Designing a minibinder against glutaredoxin 2

This site on glutaredoxin 2 from Chlorobiaceae poses a mixed chemical problem. Hydrophobic side chains, which tend to hide from water, lie among arginines, which need water or a polar partner. A 92-residue minibinder has to accommodate both. Every structure here is a model, and every verdict on binding is predicted from it rather than measured.

The target sequence: MTESLHTVTIYGAKGCCLCDDALERVLDVQGSVPFLLEKTDISGSPELQQQYGEAIPVVCIDGVEVFRYRVNKTRLLQILRGQGGV

The starting binder: GHNLALNIKAYLKAYKKIEKIAKIIKEKFNLDVNPDIELDEKNEIVFMMLSALDKKLKKPVFRSYKLKLEKAEKELDADKIIKEFEEAIKQQ

Predicted complex (target, then binder):
Amino acid sequence: MTESLHTVTIYGAKGCCLCDDALERVLDVQGSVPFLLEKTDISGSPELQQQYGEAIPVVCIDGVEVFRYRVNKTRLLQILRGQGGV
Amino acid sequence: GHNLALNIKAYLKAYKKIEKIAKIIKEKFNLDVNPDIELDEKNEIVFMMLSALDKKLKKPVFRSYKLKLEKAEKELDADKIIKEFEEAIKQQ
């Protein structure tokens, strides 16, 4: 592995069913491709709530937003395997 | 929707529209653009996504939509979406 690992960040909140579904899909992809996973609860940050509160779950790869509401596992794999720009 | 047939019809209209928008963007910008759709039938919500993952882009461009199924085809504004993609591509 000559390249640094991607970091996948999930912005969400407790009690968010869509967020739970997104995490499950991200973890499924992690079984196929290595990456670092960060989970951020937006409830404690007025800035993050203003930015993402209406859109959670939000998934970023290396700080670039790629998904809102639902994770598409095929597209996530494509990005992480270098088949798309990031 | 009130019944399965109406929900399927509304779903197919929304899907056909997001596919058409994706094709227009792909042709206009010569980019690999993918439409994706997922139905939450219980809540009658459709989730749609347009993604440009082309290696010519420094960053992928994604646009996600969460719309009521019955309104989704009408609320997908092709001209607005195409303009948003153009602006995002220019910010590369």
């Amino acid at each position: 592995m000559t390249e640094s690992l991607h970091t996948v960040t999930i912005y969400g909140a407790k009690g968010c069913c869509l967020c739970d579904d997104a995490l499950e899909r991200v973890l499924d992809v992690q079984g196929s491709v290595p990456f670092l996973l960060e989970k951020t609860d937006i409830s404690g940050s007025p800035e993050l709530q203003q930015q993402y509160g209406e859109a959670i779950p939000v998934v970023c790869i290396d700080g670039v937003e790629v998904f809102r509401y639902r994770v598409n596992k095929t597209r996530l794999l494509q990005i992480l395997r270098g088949q798309g720009g990031v | 929707g009130h019944n399965l047939a109406l929900n399927i019809k509304a779903y197919l209209k929304a899907y056909k529209k997001i596919e058409k928008i994706a094709k227009i963007i792909k042709e206009k910008f010569n980019l690999d653009v993918n439409p994706d759709i997922e139905l939450d039938e219980k809540n009658e919500i459709v989730f749609m996504m347009l993604s440009a993952l082309d290696k010519k882009l420094k960053k992928p461009v994604f646009r996600s939509y969460k719309l009521k199924l019955e309104k989704a085809e009408k609320e997908l504004d092709a001209d607005k979406i195409i303009k948003e993609f153009e602006e995002a591509i220019k910010q590369q």

The binder meets the target with three strands and a loop. Each design edits the best sequence so far, the incumbent, which is initially the starting binder.

The first design makes p.Ser64Asp in the third strand, and predicted affinity falls sharply. The serine rests against target Arg68 and Tyr69, while the aspartate variant cannot be placed with confidence. An acid beside an arginine sounds attractive, but this spot may be too enclosed for a charge.

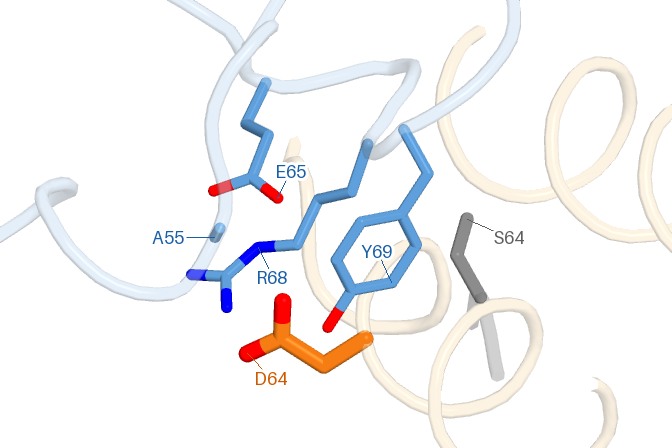
The p.Ser64Asp variant is laid onto the incumbent's pose, with the old side chain gray, the new one orange and target residues, including Arg68 and Tyr69, blue. In every panel, a dashed line is a polar contact in that particular model; the text goes by what most predictions agree on, which may be fewer bonds.

Pairing p.Met49Tyr with p.Leu53Met is strongly disfavored by the calculation. Second-strand Met49 contacts target Phe67, Asn72 and Arg75. Loop residue Leu53 lies against target Arg75, Gln78 and Ile79 and shares a backbone hydrogen bond with target Gly85. No reliable complex emerges. Either new shape might fit poorly, and their effects cannot be separated.

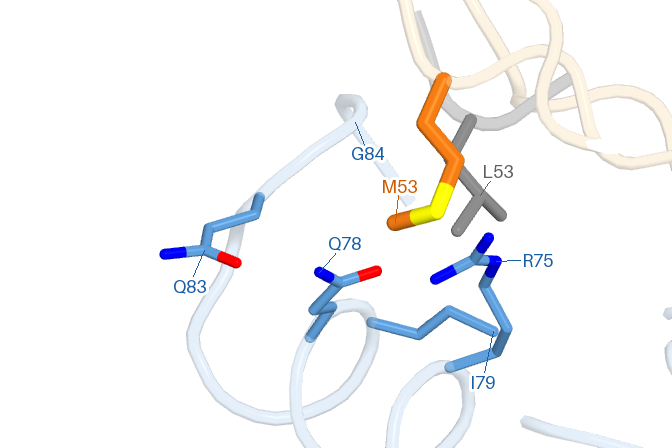
The p.Leu53Met edit is shown with target Arg75, Gln78 and Ile79.

In the loop, p.Leu57Thr is expected to reduce affinity greatly. The leucine only grazes target Gly85, yet with threonine the binder's placement becomes uncertain. The contacts do not explain this.

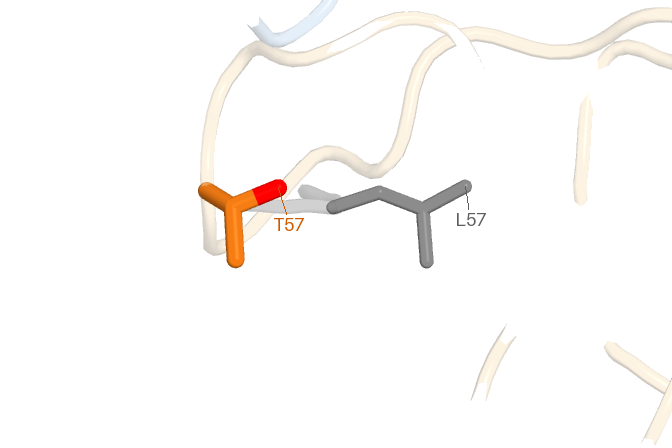
The p.Leu57Thr variant is overlaid on the incumbent's pose, with no target residue near enough to draw.

Next door, p.Lys58Arg makes predicted affinity fall steeply. The lysine merely brushes target Gly85 and Val86, and arginine preserves its charge, so it is unclear why the model loses a dependable arrangement.

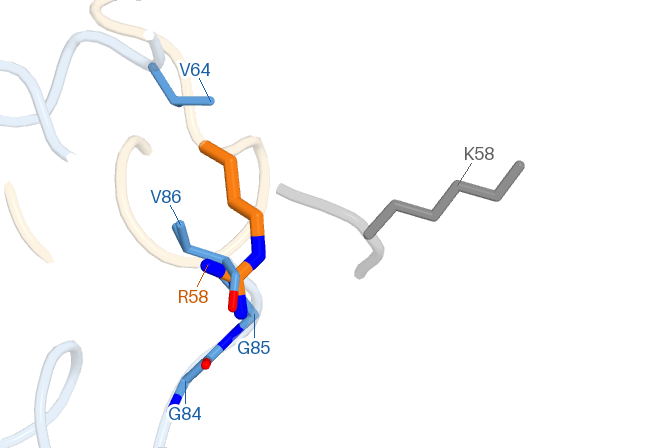
Laid onto the incumbent's pose, p.Lys58Arg appears with target Val64, Gly85 and Val86.

The calculation heavily disfavors p.Phe47Glu in the second strand. The phenylalanine ring nestles against target Leu18, Tyr69 and Arg70, whereas the glutamate variant has no convincing fit. A carboxylate probably cannot replace that broad nonpolar surface, even near an arginine.

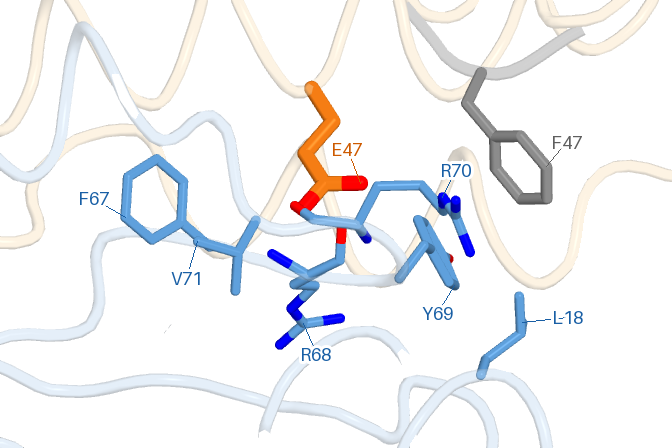
An overlay on the incumbent's pose shows p.Phe47Glu among target Leu18, Tyr69 and Arg70.

With p.Asp36Ile in the first strand, predicted affinity falls. The aspartate hydrogen-bonds to target Asn72 and forms a salt bridge with target Arg75. Isoleucine just touches Asn72, and binder Met49 loses contact with both target residues. The missing charge pair is a likely cost.

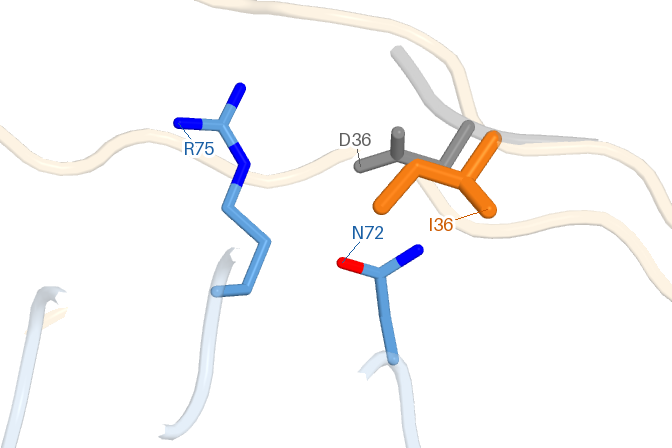
The p.Asp36Ile edit appears beside target Asn72 and Arg75.

Together, the loop edits p.Leu53Asn and p.Asp54Asn are expected to reduce affinity substantially. Leu53 leans on the target helix bearing Ile79, while Asp54 hardly reaches target Gly85. The variant's position is unresolved. Losing leucine's hydrophobic contact is a plausible cause, though neither edit is tested alone.

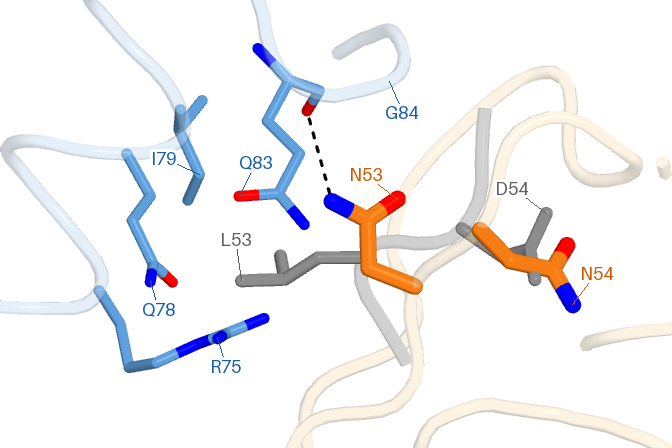
The edits p.Leu53Asn and p.Asp54Asn are drawn with target Arg75, Gln78 and Ile79.

The design carrying p.Lys58Thr is strongly disfavored by the calculation and yields no trustworthy complex. Keeping and removing this charge have now both fared badly, which lysine's faint contact with target Gly85 and Val86 does not account for.

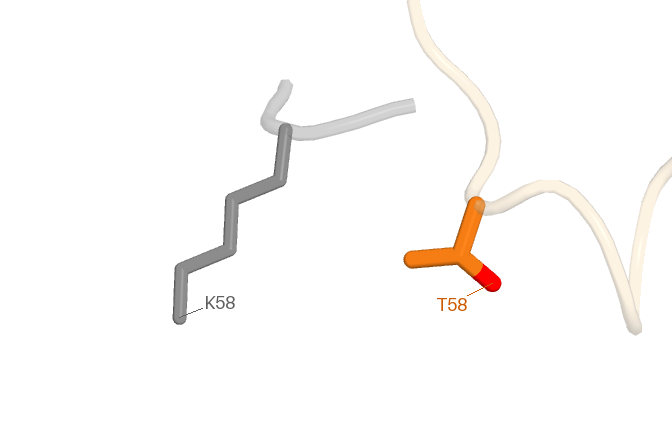
The p.Lys58Thr variant is set on the incumbent's pose, with no target residue within drawing range.

Predicted affinity falls a long way with p.Asn34Trp. This first-strand asparagine lies against target Arg75, and the tryptophan variant cannot be positioned reliably. Its fused rings may be too bulky here.

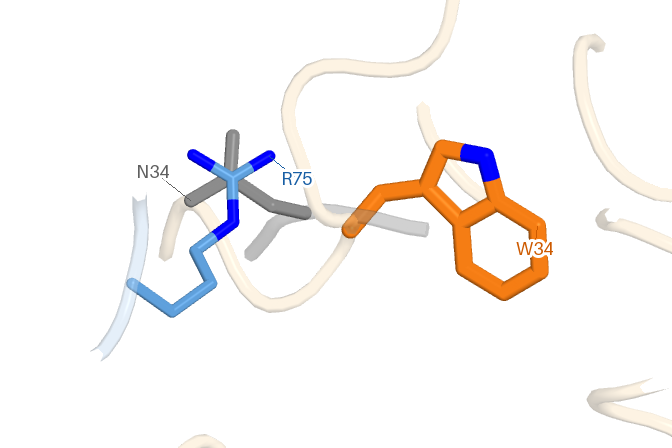
Superimposed on the incumbent's pose, p.Asn34Trp is shown with target Arg75.

The edit p.Asp36Leu is expected to reduce affinity. Leucine touches target Asn72 and Arg75 without aspartate's polar bonds. Binder Ser51 gains a hydrogen bond to that arginine, but binder Met49 parts from target Asn72 and Arg75, and binder Leu53 from target Gln78. As with isoleucine, nonpolar contact seems a poor trade for a salt bridge.

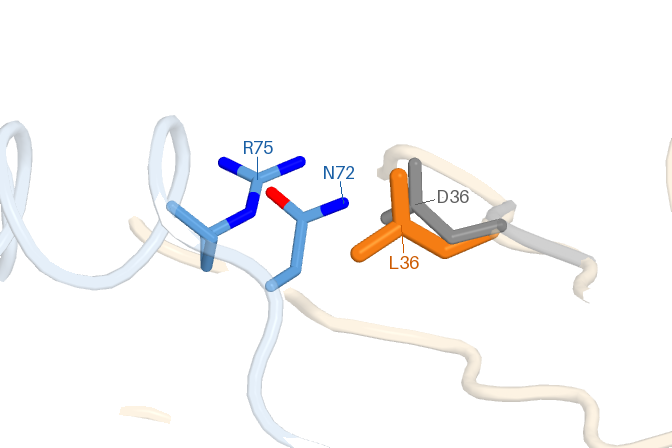
The p.Asp36Leu edit is drawn with target Asn72 and Arg75.

Back in the loop, p.Lys59Tyr is heavily disfavored by the calculation. The lysine contacts target Val64, while tyrosine leaves the binding geometry in doubt. A large, rigid ring may be hard to accommodate.

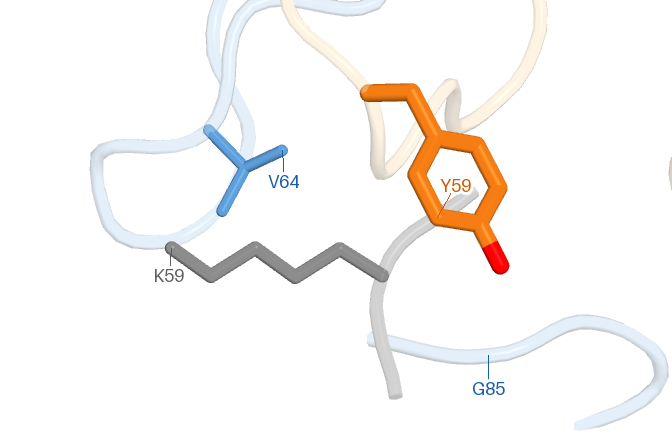
The p.Lys59Tyr variant, placed on the incumbent's pose, appears with target Val64 and Gly85.

Combining p.Lys55Glu and p.Lys80Glu brings a large fall in predicted affinity. Loop residue Lys55 meets target Gln83, while Lys80, in the binder's second helix, has no consistent target partner. With both charges reversed and no credible complex to inspect, the cause remains open.

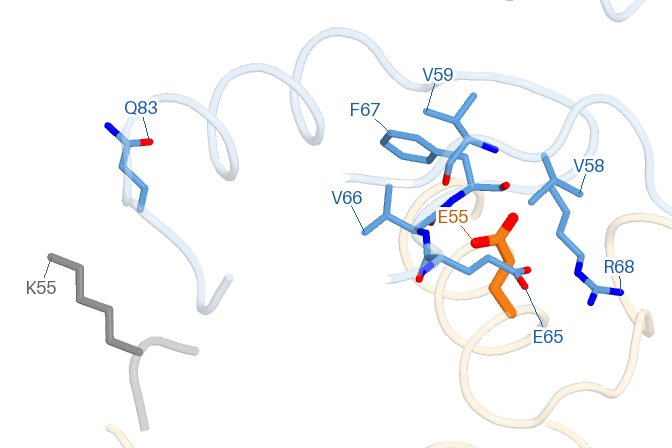
An overlay on the incumbent's pose shows p.Lys55Glu with target residues including Glu65 and Gln83.

The third-strand pair p.Phe62Gln and p.Ser64Trp is expected to reduce affinity severely. Phe62 contacts target Val66 and Ile79, and Ser64 adjoins target Arg68 and Tyr69. The variant finds no clear seat. Added polarity at 62, crowding at 64, or both could be responsible.

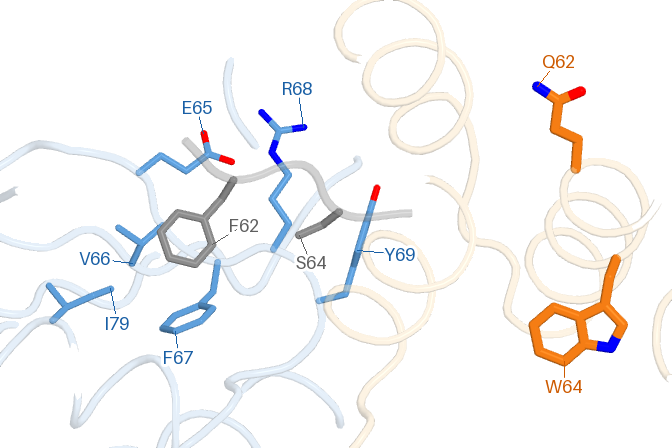
Laid onto the incumbent's pose, p.Phe62Gln and p.Ser64Trp appear with target Val66, Arg68, Tyr69 and Ile79.

With p.Phe62Val, predicted affinity rises. Valine keeps the contact with target Val66 but gives up target Ile79, and binder Asp36 loses its hydrogen bond to target Asn72. These losses do not explain the gain, though a compact hydrophobic residue well suited to strands may sit more comfortably. This design becomes the incumbent.

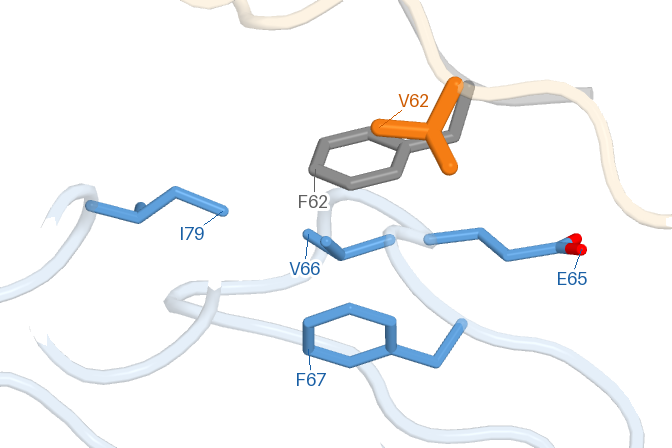
The p.Phe62Val edit is shown with target Val66, Phe67 and Ile79.

Adding p.Asn34Tyr and p.Met49Gln is favored by the calculation. Tyrosine retains asparagine's contact with target Arg75, offering a flat ring smaller than tryptophan's. Glutamine keeps methionine's contact with target Phe67, leaves target Asn72 and Arg75, and hydrogen-bonds to the backbone of target Arg70.

Elsewhere, binder Asp36 regains its bond to target Asn72, binder Val62 reaches target Phe67, and binder Ser64 hydrogen-bonds to the backbone of target Arg68. Better pairing with the target backbone may underlie the gain, but neither edit can take sole credit. Both join Val62 in the incumbent.

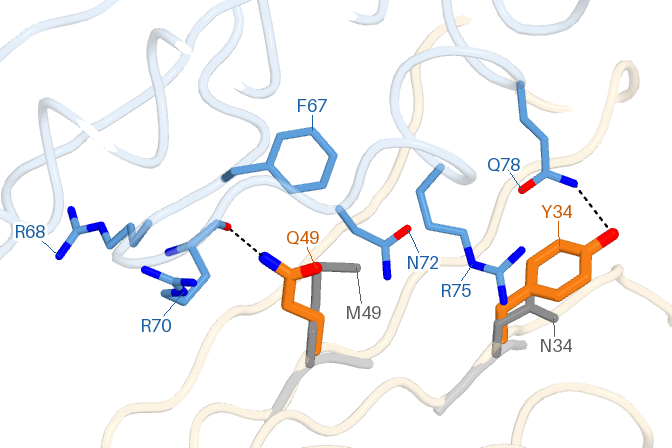
The edits p.Met49Gln and p.Asn34Tyr are drawn with target Phe67, Arg70, Asn72 and Arg75.

On that background, p.Lys59Thr leaves predicted affinity about level. Threonine touches target Val64 as lysine does, suggesting that this contact needs no positive charge. The incumbent keeps its lysine.

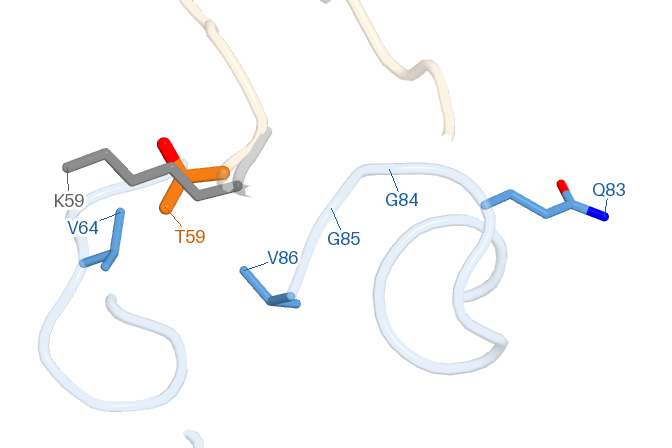
The p.Lys59Thr edit appears with target Val64, Gln83 and Gly85.

The best design overall carries p.Asn34Tyr, p.Met49Gln and p.Phe62Val. Its interface is modeled with confidence, and the calculation favors it far above the start.

Its sequence: GHNLALNIKAYLKAYKKIEKIAKIIKEKFNLDVYPDIELDEKNEIVFMQLSALDKKLKKPVVRSYKLKLEKAEKELDADKIIKEFEEAIKQQ

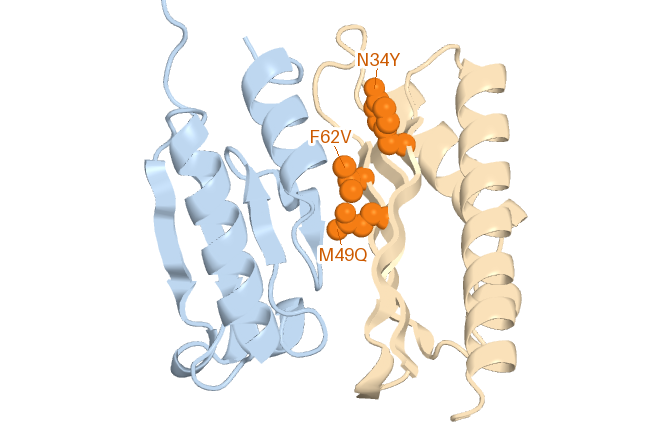
The whole final complex shows the target in pale blue and the binder in pale orange, with side chains that differ from the start as orange spheres.

For this target, the predictions favor acids facing arginines and nonpolar side chains facing nonpolar patches. Binder Asp36 pairs with target Arg75, and the unedited Glu38 with target Arg25 and Arg70. Binder Phe47 covers target Leu18 and Tyr69, Leu53 meets target Ile79, and a compact Val62 fits target Val66 and Phe67. Neutral polar Gln49 and Ser64 bond to the target backbone, while Tyr34, favored together with Gln49, lies against target Arg75.

The predictions argue against acids at binder positions 47 and 64, aliphatic replacements at 36, tryptophan at 34 and tyrosine at 59. They also favor keeping binder Leu57 and Lys58, however little those loop residues appear to touch.